# Interface mutations in a minibinder against a Vibrio acyltransferase

The target was an acyltransferase from Vibrio.

Target sequence: MSGRDKFKKYSKIISIICRTFSIFPKPLLLYLLNFFSTTPGVLGVLIRYAILSNVVKEIGSNVYIGRFCTFKNTENISIGDNVSIHECCYLDGIGGISIGKDVSIAHNSSLLSFEHRFDNAEVIKYQPLKLSPIYISDDVWIGCGVRVLSGVSVATRTVIGANSLVNADTHGGVYVGTPAKKVREL

Starting binder sequence: MVFFFLSAKDAREFYEAFLDEEPEDEEALRQFFRDFAREFGRTIDRDVEAGFNDDGSVYLSIDLN

The predicted pose of the binder on its target:
Amino acid sequence: MSGRDKFKKYSKIISIICRTFSIFPKPLLLYLLNFFSTTPGVLGVLIRYAILSNVVKEIGSNVYIGRFCTFKNTENISIGDNVSIHECCYLDGIGGISIGKDVSIAHNSSLLSFEHRFDNAEVIKYQPLKLSPIYISDDVWIGCGVRVLSGVSVATRTVIGANSLVNADTHGGVYVGTPAKKVREL
Amino acid sequence: MVFFFLSAKDAREFYEAFLDEEPEDEEALRQFFRDFAREFGRTIDRDVEAGFNDDGSVYLSIDLN
Repeated sequence: MSGRDKFKKYSKIISIICRTFSIFPKPLLLYLLNFFSTTPGVLGVLIRYAILSNVVKEIGSNVYIGRFCTFKNTENISIGDNVSIHECCYLDGIGGISIGKDVSIAHNSSLLSFEHRFDNAEVIKYQPLKLSPIYISDDVWIGCGVRVLSGVSVATRTVIGANSLVNADTHGGVYVGTPAKKVREL
Repeated sequence: MVFFFLSAKDAREFYEAFLDEEPEDEEALRQFFRDFAREFGRTIDRDVEAGFNDDGSVYLSIDLN
């Protein structure tokens, strides 16, 4: 079986699996996504993709979803083609998350499209959220343990080093640190 | 709890895509899904069963107890 024939076969199987979940109400799909978040191997990857494709705003093809990921407010999350979201990632789309194509997000990274306000005398935990979208452009590599904060745009051809805090837009190149700063061009 | 459902058409297409052959008869199709459910169950360490409706549709269910 040629590589093109294998691709067509798997593409057909994937589309059938996605259809099997399309008849379920979203609350059940979100429960199942959490239930199958721990499932290892190719089966786990396929099931997570199929469920996620029925609850997100948009999703492309060739998307890898690792184990133990958390997705919140999925109706505001868009994911392009050829994206890998590795293990233990946390994506909250309450303020919006848009991910382009050819993106890799390494394990234990967070995309947080909100922040708690703390600008008045009320108990901080009761202060309202401030929502702001995150944009990840095409051809981006996000290292492990990275925190991308609300309102950030990560430009194409950006590499974010492990354990970085991204609290401002990037403009291509390699960014590292807390807060992340550009340290060189690609 | 039912977590996987295929129309009769999709069940046949899934069988054919997975095995690269047509099922000999309805029992072959059903046995494939029973085997698929067993492997699915082994992978997730749960009891997973295949069920079949008169219209030819197929579903998988998990025992959550």

All structures and effects described here were computed from predicted models of the binding interface, and none was measured.

## 1. F5P + F14L

The predicted verdict on F5P + F14L was improved binding. In the binder's first strand, P5 kept the contact F5 had made with target I23 but lacked its backbone hydrogen bond to target T20. In the first helix, L14 still packed against target I13 and I16 but no longer reached I17. Binder M1 and F3 lost contacts, while binder F4 gained target F21, F24 and L32. The smaller side chains may have let F4 settle into this hydrophobic patch. The mutant became the baseline.

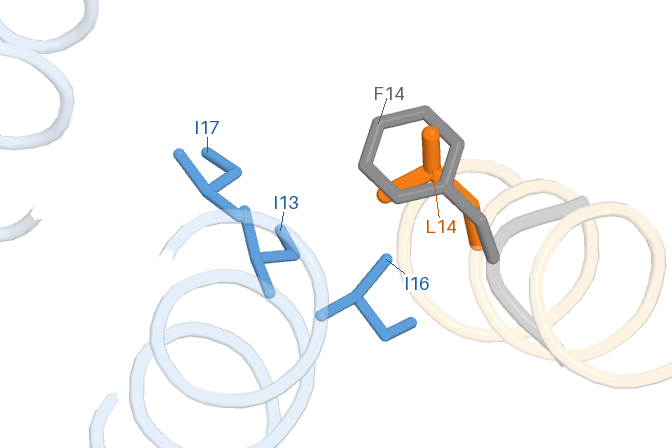
F14L beside target I13, I16 and I17, with the old side chain gray, the new one orange and target residues blue. These views use one predicted model apiece and draw its polar contacts as dashes; only those that persist from model to model count as bonds in the text.

## 2. D10E + E13D + F36L

Predicted affinity after D10E + E13D + F36L was reduced. Like D10, binder E10 lay against target I16 and formed a salt bridge with R19. Nearby in the first helix, D13 exchanged faint contacts with those residues for packing on target K12. In the second helix, binder L36 lost the marginal contact of F36 with target L43. Binder F4 also left target L32. These modest shifts did not single out a cause, and the baseline was kept.

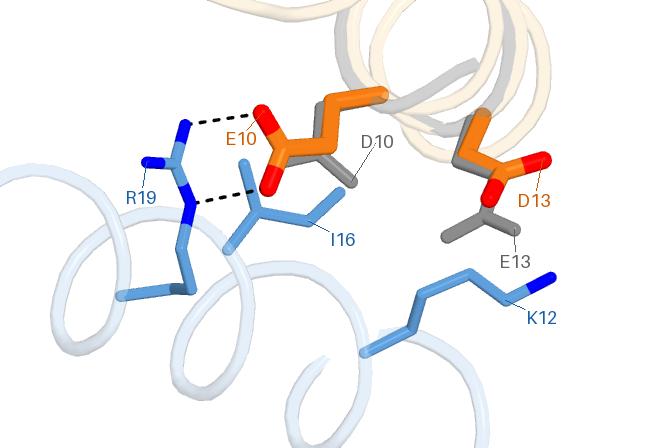
D10E and E13D with target K12, I16 and R19.

## 3. F4Y + I44F

With F4Y + I44F, engagement of the target was expected to be severely impaired, and no reliable complex emerged. Binder F4 had packed against target T20, F21, F24 and L32, and I44, in the second helix, against target F35 and F36. A hydroxyl group may have been costly to bury at the first site, or an aromatic ring too bulky at the second. Neither mutation was retained.

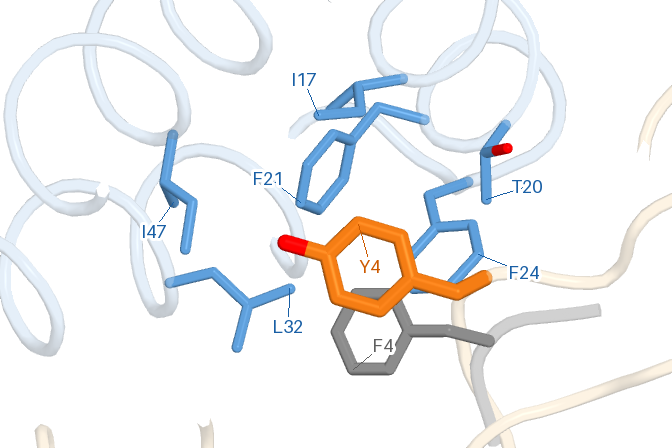
F4Y among target T20, F21, F24 and L32.

## 4. V2L + A28E

Swapped into the baseline, V2L + A28E boosted predicted binding. Binder V2, in the first strand, had only grazed target F24, whereas the longer leucine packed on both F24 and L32, taking over the L32 contact from binder F4. Position 28, in the second helix, had no stable contact with the target as either residue. Better hydrophobic coverage by L2 was therefore the likelier explanation, although it was not tested alone. Both mutations were carried forward.

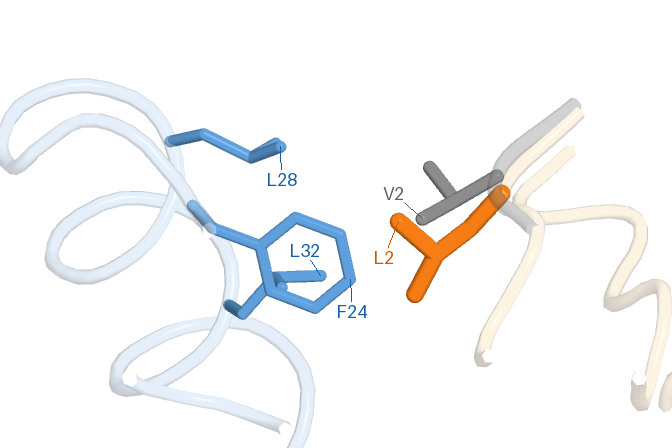
V2L beside target F24, L28 and L32.

## 5. E13D + A17E + F36I

After E13D + A17E + F36I, predicted affinity was much lower, and the binder could not be placed with confidence. Binder E13 and F36 had been peripheral, but A17, in the first helix, had packed on target I13 and made a backbone hydrogen bond to K9. That close approach may have left little room for a charged glutamate. The baseline stood.

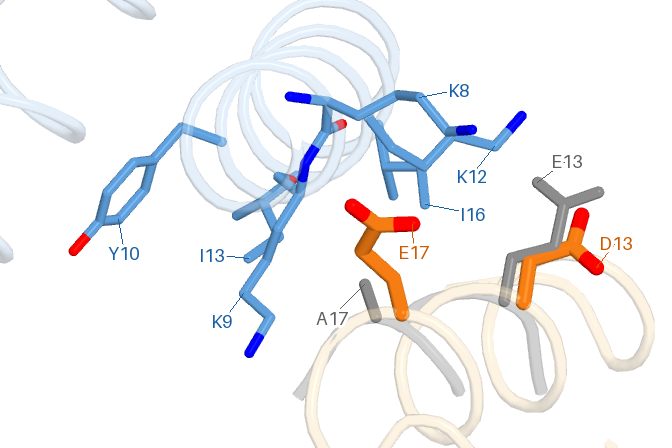
A17E and E13D, laid onto the baseline pose, near target K9, K12, I13 and I16.

## 6. F3K + F4E + D20A

The computed verdict on F3K + F4E + D20A was greatly reduced binding, with no dependable binding mode. Binder F3 had only brushed target F24, but F4 had covered target T20, F21 and F24, a largely nonpolar surface poorly suited to a charge. D20A also removed the loop carboxylate that had paired with target K9. Either change could have been damaging, and the mutant was discarded.

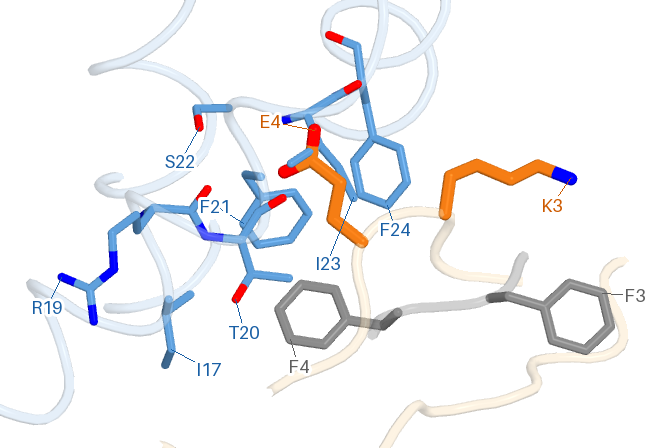
F4E and F3K, laid onto the baseline pose, near target T20, F21, I23 and F24.

## 7. A17V + L64W

Modelled affinity after A17V + L64W was sharply reduced. Binder V17 kept the contacts of alanine and added packing on target K9 and K12. In the C-terminal loop, W64 lay against target L32 and F35, as leucine had. Elsewhere, binder E13 and I44 gained contacts, but L2 left target F24, P5 left T20 and L14 left I13. The extra bulk may have shifted the binder off its hydrophobic footing. The baseline was unchanged.

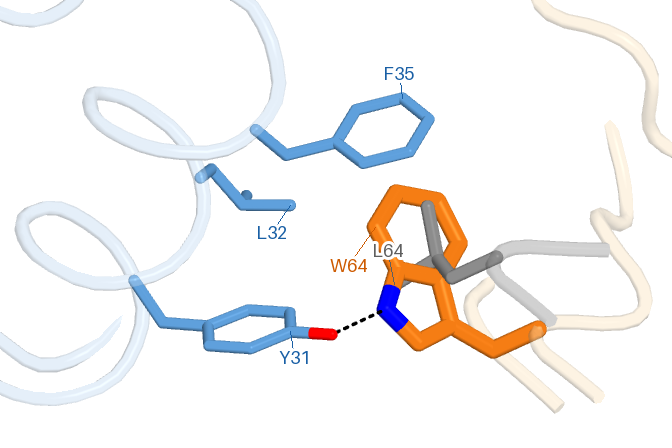
L64W beside target Y31, L32 and F35.

## 8. P5R + E13K + F18D

With P5R + E13K + F18D, engagement was expected to be badly impaired, and the model gave no trustworthy arrangement. Binder P5 had packed on target T20 and I23, and F18, in the first helix, on target I13. Both nonpolar side chains became charged, while E13K put a positive charge near target K12. Lost packing and charge repulsion were both plausible causes. None of the mutations was kept.

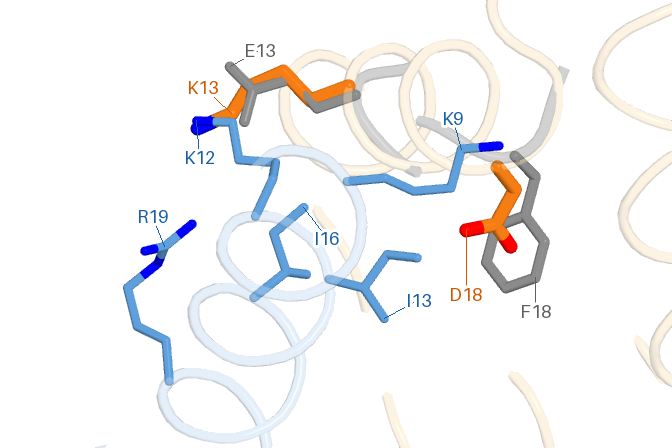
F18D and E13K, laid onto the baseline pose, near target K9, K12, I13 and I16.

## 9. F4L + F18L + D35N

Introduced into the baseline, F4L + F18L + D35N strengthened predicted binding. Binder L4 preserved the contacts with target T20, F21 and F24, and L18 that with target I13, so neither site required an aromatic ring. Binder position 35, in the second helix, stayed off the interface. Binder P5 traded packing on target T20 for a backbone hydrogen bond to it, while L14 and L64 lost target I16 and L32, respectively. The smaller leucines may have let the strand sit closer. All three mutations entered the baseline.

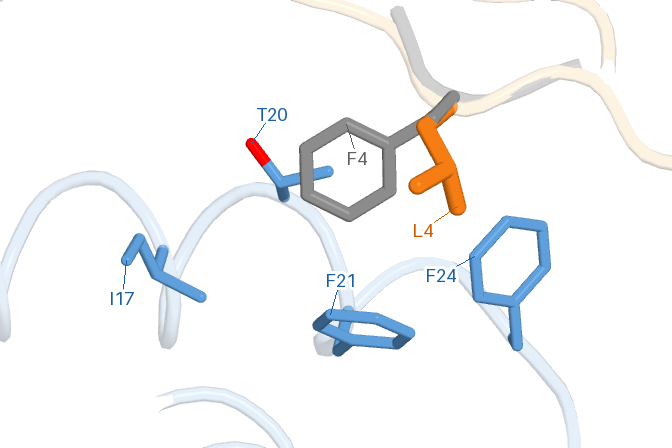
F4L among target I17, T20, F21 and F24.

## 10. L14Y + D20L + L64R

After L14Y + D20L + L64R, computed affinity was far lower, and the binder's position was uncertain. Binder L14 had packed on target I13, and L64 on target F35. The mutant put larger, more polar groups at both sites and removed the salt bridge from binder D20 to target K9, any of which could have contributed. The baseline was retained.

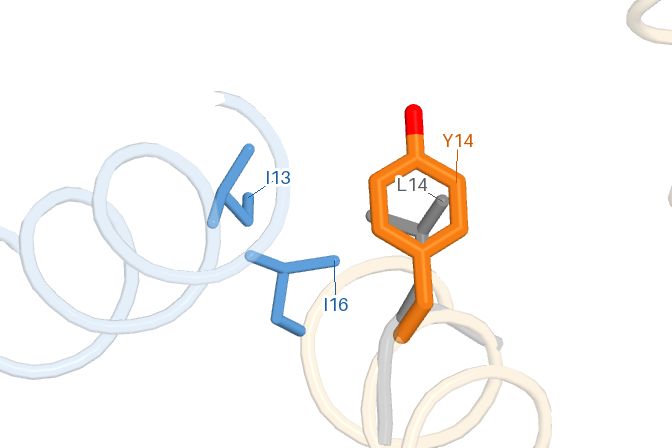
L14Y, laid onto the baseline pose, beside target I13 and I16.

## 11. E13F + A17L

The predicted verdict on E13F + A17L was much weaker binding, without a credible complex. Binder E13 had lightly touched target K12 and I16, while A17 had sat against target K9 and I13. Added hydrophobic surface did not help here, perhaps because leucine crowded the space that alanine had fitted. Both mutations were dropped.

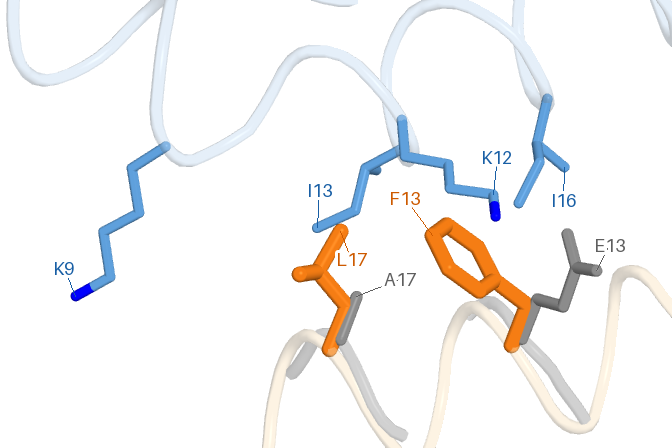
A17L and E13F with target K9, K12, I13 and I16.

## 12. E13D + A17W + F40Y

Expected affinity after E13D + A17W + F40Y was strongly reduced, and no well-defined pose was found. Besides shortening the peripheral binder E13, the mutant placed a very large ring at position 17, opposite target I13. It also added a hydroxyl to binder F40, which had packed from the second helix against target F36, L43 and I47. Crowding or burial of a polar group could have accounted for the loss. The baseline stood.

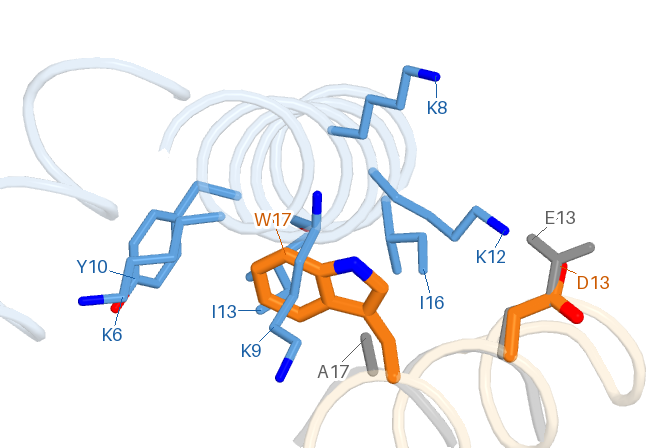
A17W and E13D, laid onto the baseline pose, near target K9, K12, I13 and I16.

## 13. L4N + P5V

With L4N + P5V, predicted engagement was heavily impaired, and the binding mode was unresolved. Asparagine is close to leucine in size but polar, a likely mismatch for target F21 and F24, which binder L4 had covered. Valine also removed the backbone constraint of binder P5, which had hydrogen-bonded to target T20 and packed on I23. The mutant was set aside.

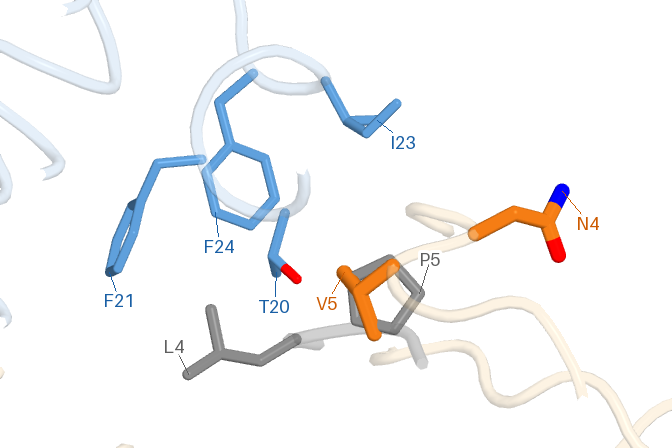
P5V and L4N with target T20, F21, I23 and F24.

## 14. L2M + E13K + D20F

Placed in the baseline, L2M + E13K + D20F greatly weakened predicted binding and left no reliable pose. Methionine was a conservative replacement for binder L2, which had packed on target F24 and L32. The other mutations removed two acidic groups and added a lysine near target K9 and K12, so unfavorable electrostatics offered a plausible explanation. The baseline was kept.

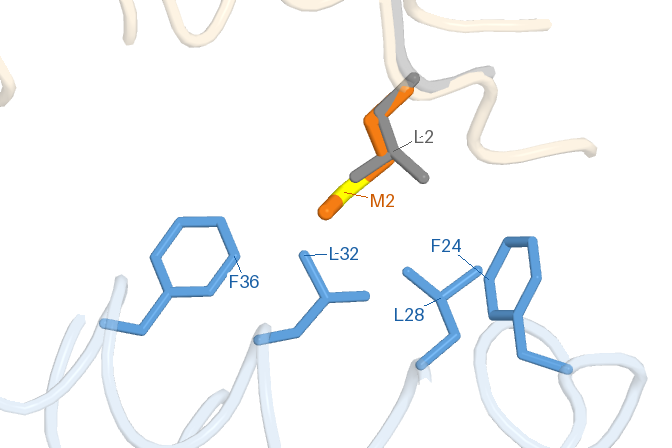
L2M, laid onto the baseline pose, near target F24, L28, L32 and F36.

## 15. F3W + L4M + E13S

After F3W + L4M + E13S, predicted affinity was lower. Binder W3 and S13 remained as marginal as the residues they replaced. Binder M4 still packed on target T20 and F21 but lost F24, and the backbone hydrogen bond from binder P5 to target T20 disappeared. The flexible methionine may have seated the strand less well than leucine. No mutation was adopted.

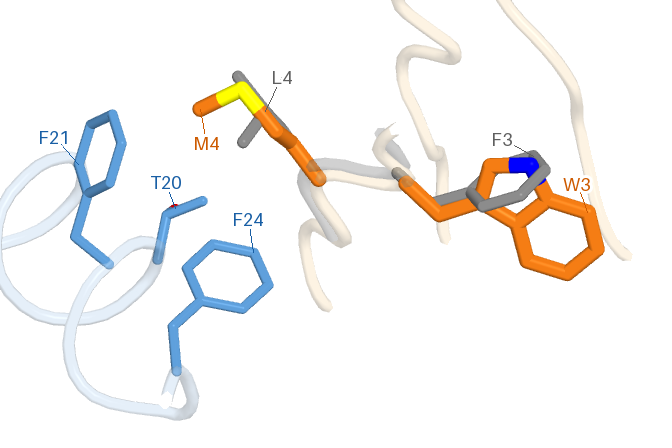
L4M and F3W beside target T20, F21 and F24.

## 16. D10M + F40W

The modelled verdict on D10M + F40W was a large loss of binding, with no convincing placement of the binder. Methionine could not reproduce the salt bridge between binder D10 and target R19. Tryptophan may also have been too large for the site binder F40 had filled among target F36, L43 and I47. The baseline was unchanged.

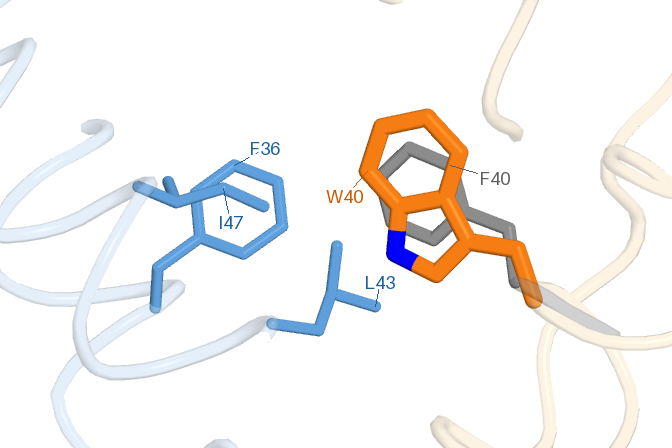
F40W, laid onto the baseline pose, among target F36, L43 and I47.

## 17. F40H + I44K

Predicted affinity after F40H + I44K was greatly reduced, and the complex could not be modelled confidently. Binder F40 and I44 had both packed on target F36, with F40 also reaching L43 and I47. A polar ring and a charged lysine probably suited this hydrophobic surface poorly. The mutant was not retained.

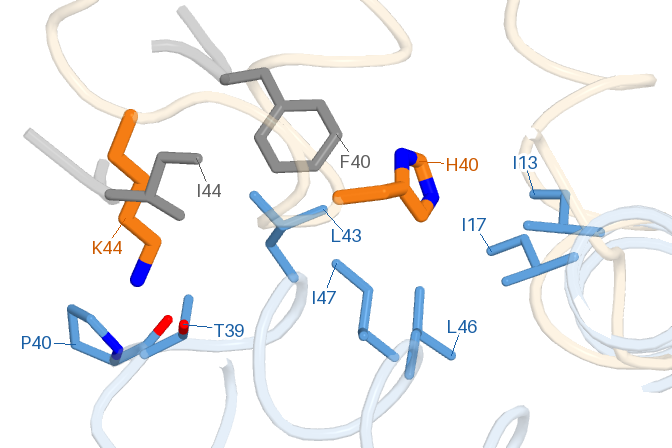
F40H and I44K, laid onto the baseline pose, near target T39, P40, L43 and I47.

## Final design and target preferences

The best design was mutant 9, which carried V2L + F4L + F5P + F14L + F18L + A28E + D35N. It had a confidently modelled interface and was predicted to bind far better than the starting design.

Final binder sequence: MLFLPLSAKDARELYEALLDEEPEDEEELRQFFRNFAREFGRTIDRDVEAGFNDDGSVYLSIDLN

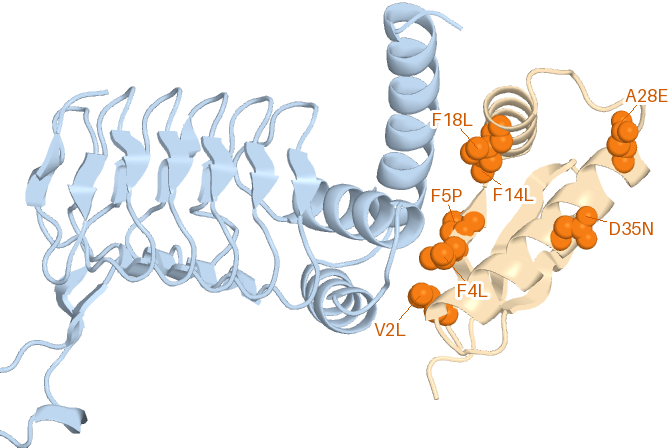
The final complex, with the target pale blue, the binder pale orange and side chains that differ from the start as orange spheres.

Because every mutant combined several mutations, preferences at single positions were inferred. The predictions favored a largely hydrophobic binder face with moderately sized side chains. In the first strand, L2 and L4 covered target T20, F21, F24 and L32, while P5 packed on target I23 and hydrogen-bonded to T20. In the first helix, L14 and L18 joined a small A17 around target I13. In the second helix, F40, T43 and I44 covered target F36, P40, L43 and I47, and the binder's loop residues R46 and L64 lay against target F35. Acidic binder residues D10 and D20 complemented this packing by pairing with target R19 and K9, respectively.

The predictions disfavored mutants with polar or charged groups at binder positions 4, 14, 18, 40 or 44, anything tested that was larger than alanine at 17, or tryptophan at 40 or 64. They also argued against removing either salt bridge or placing lysine at binder position 13, next to the target's basic residues.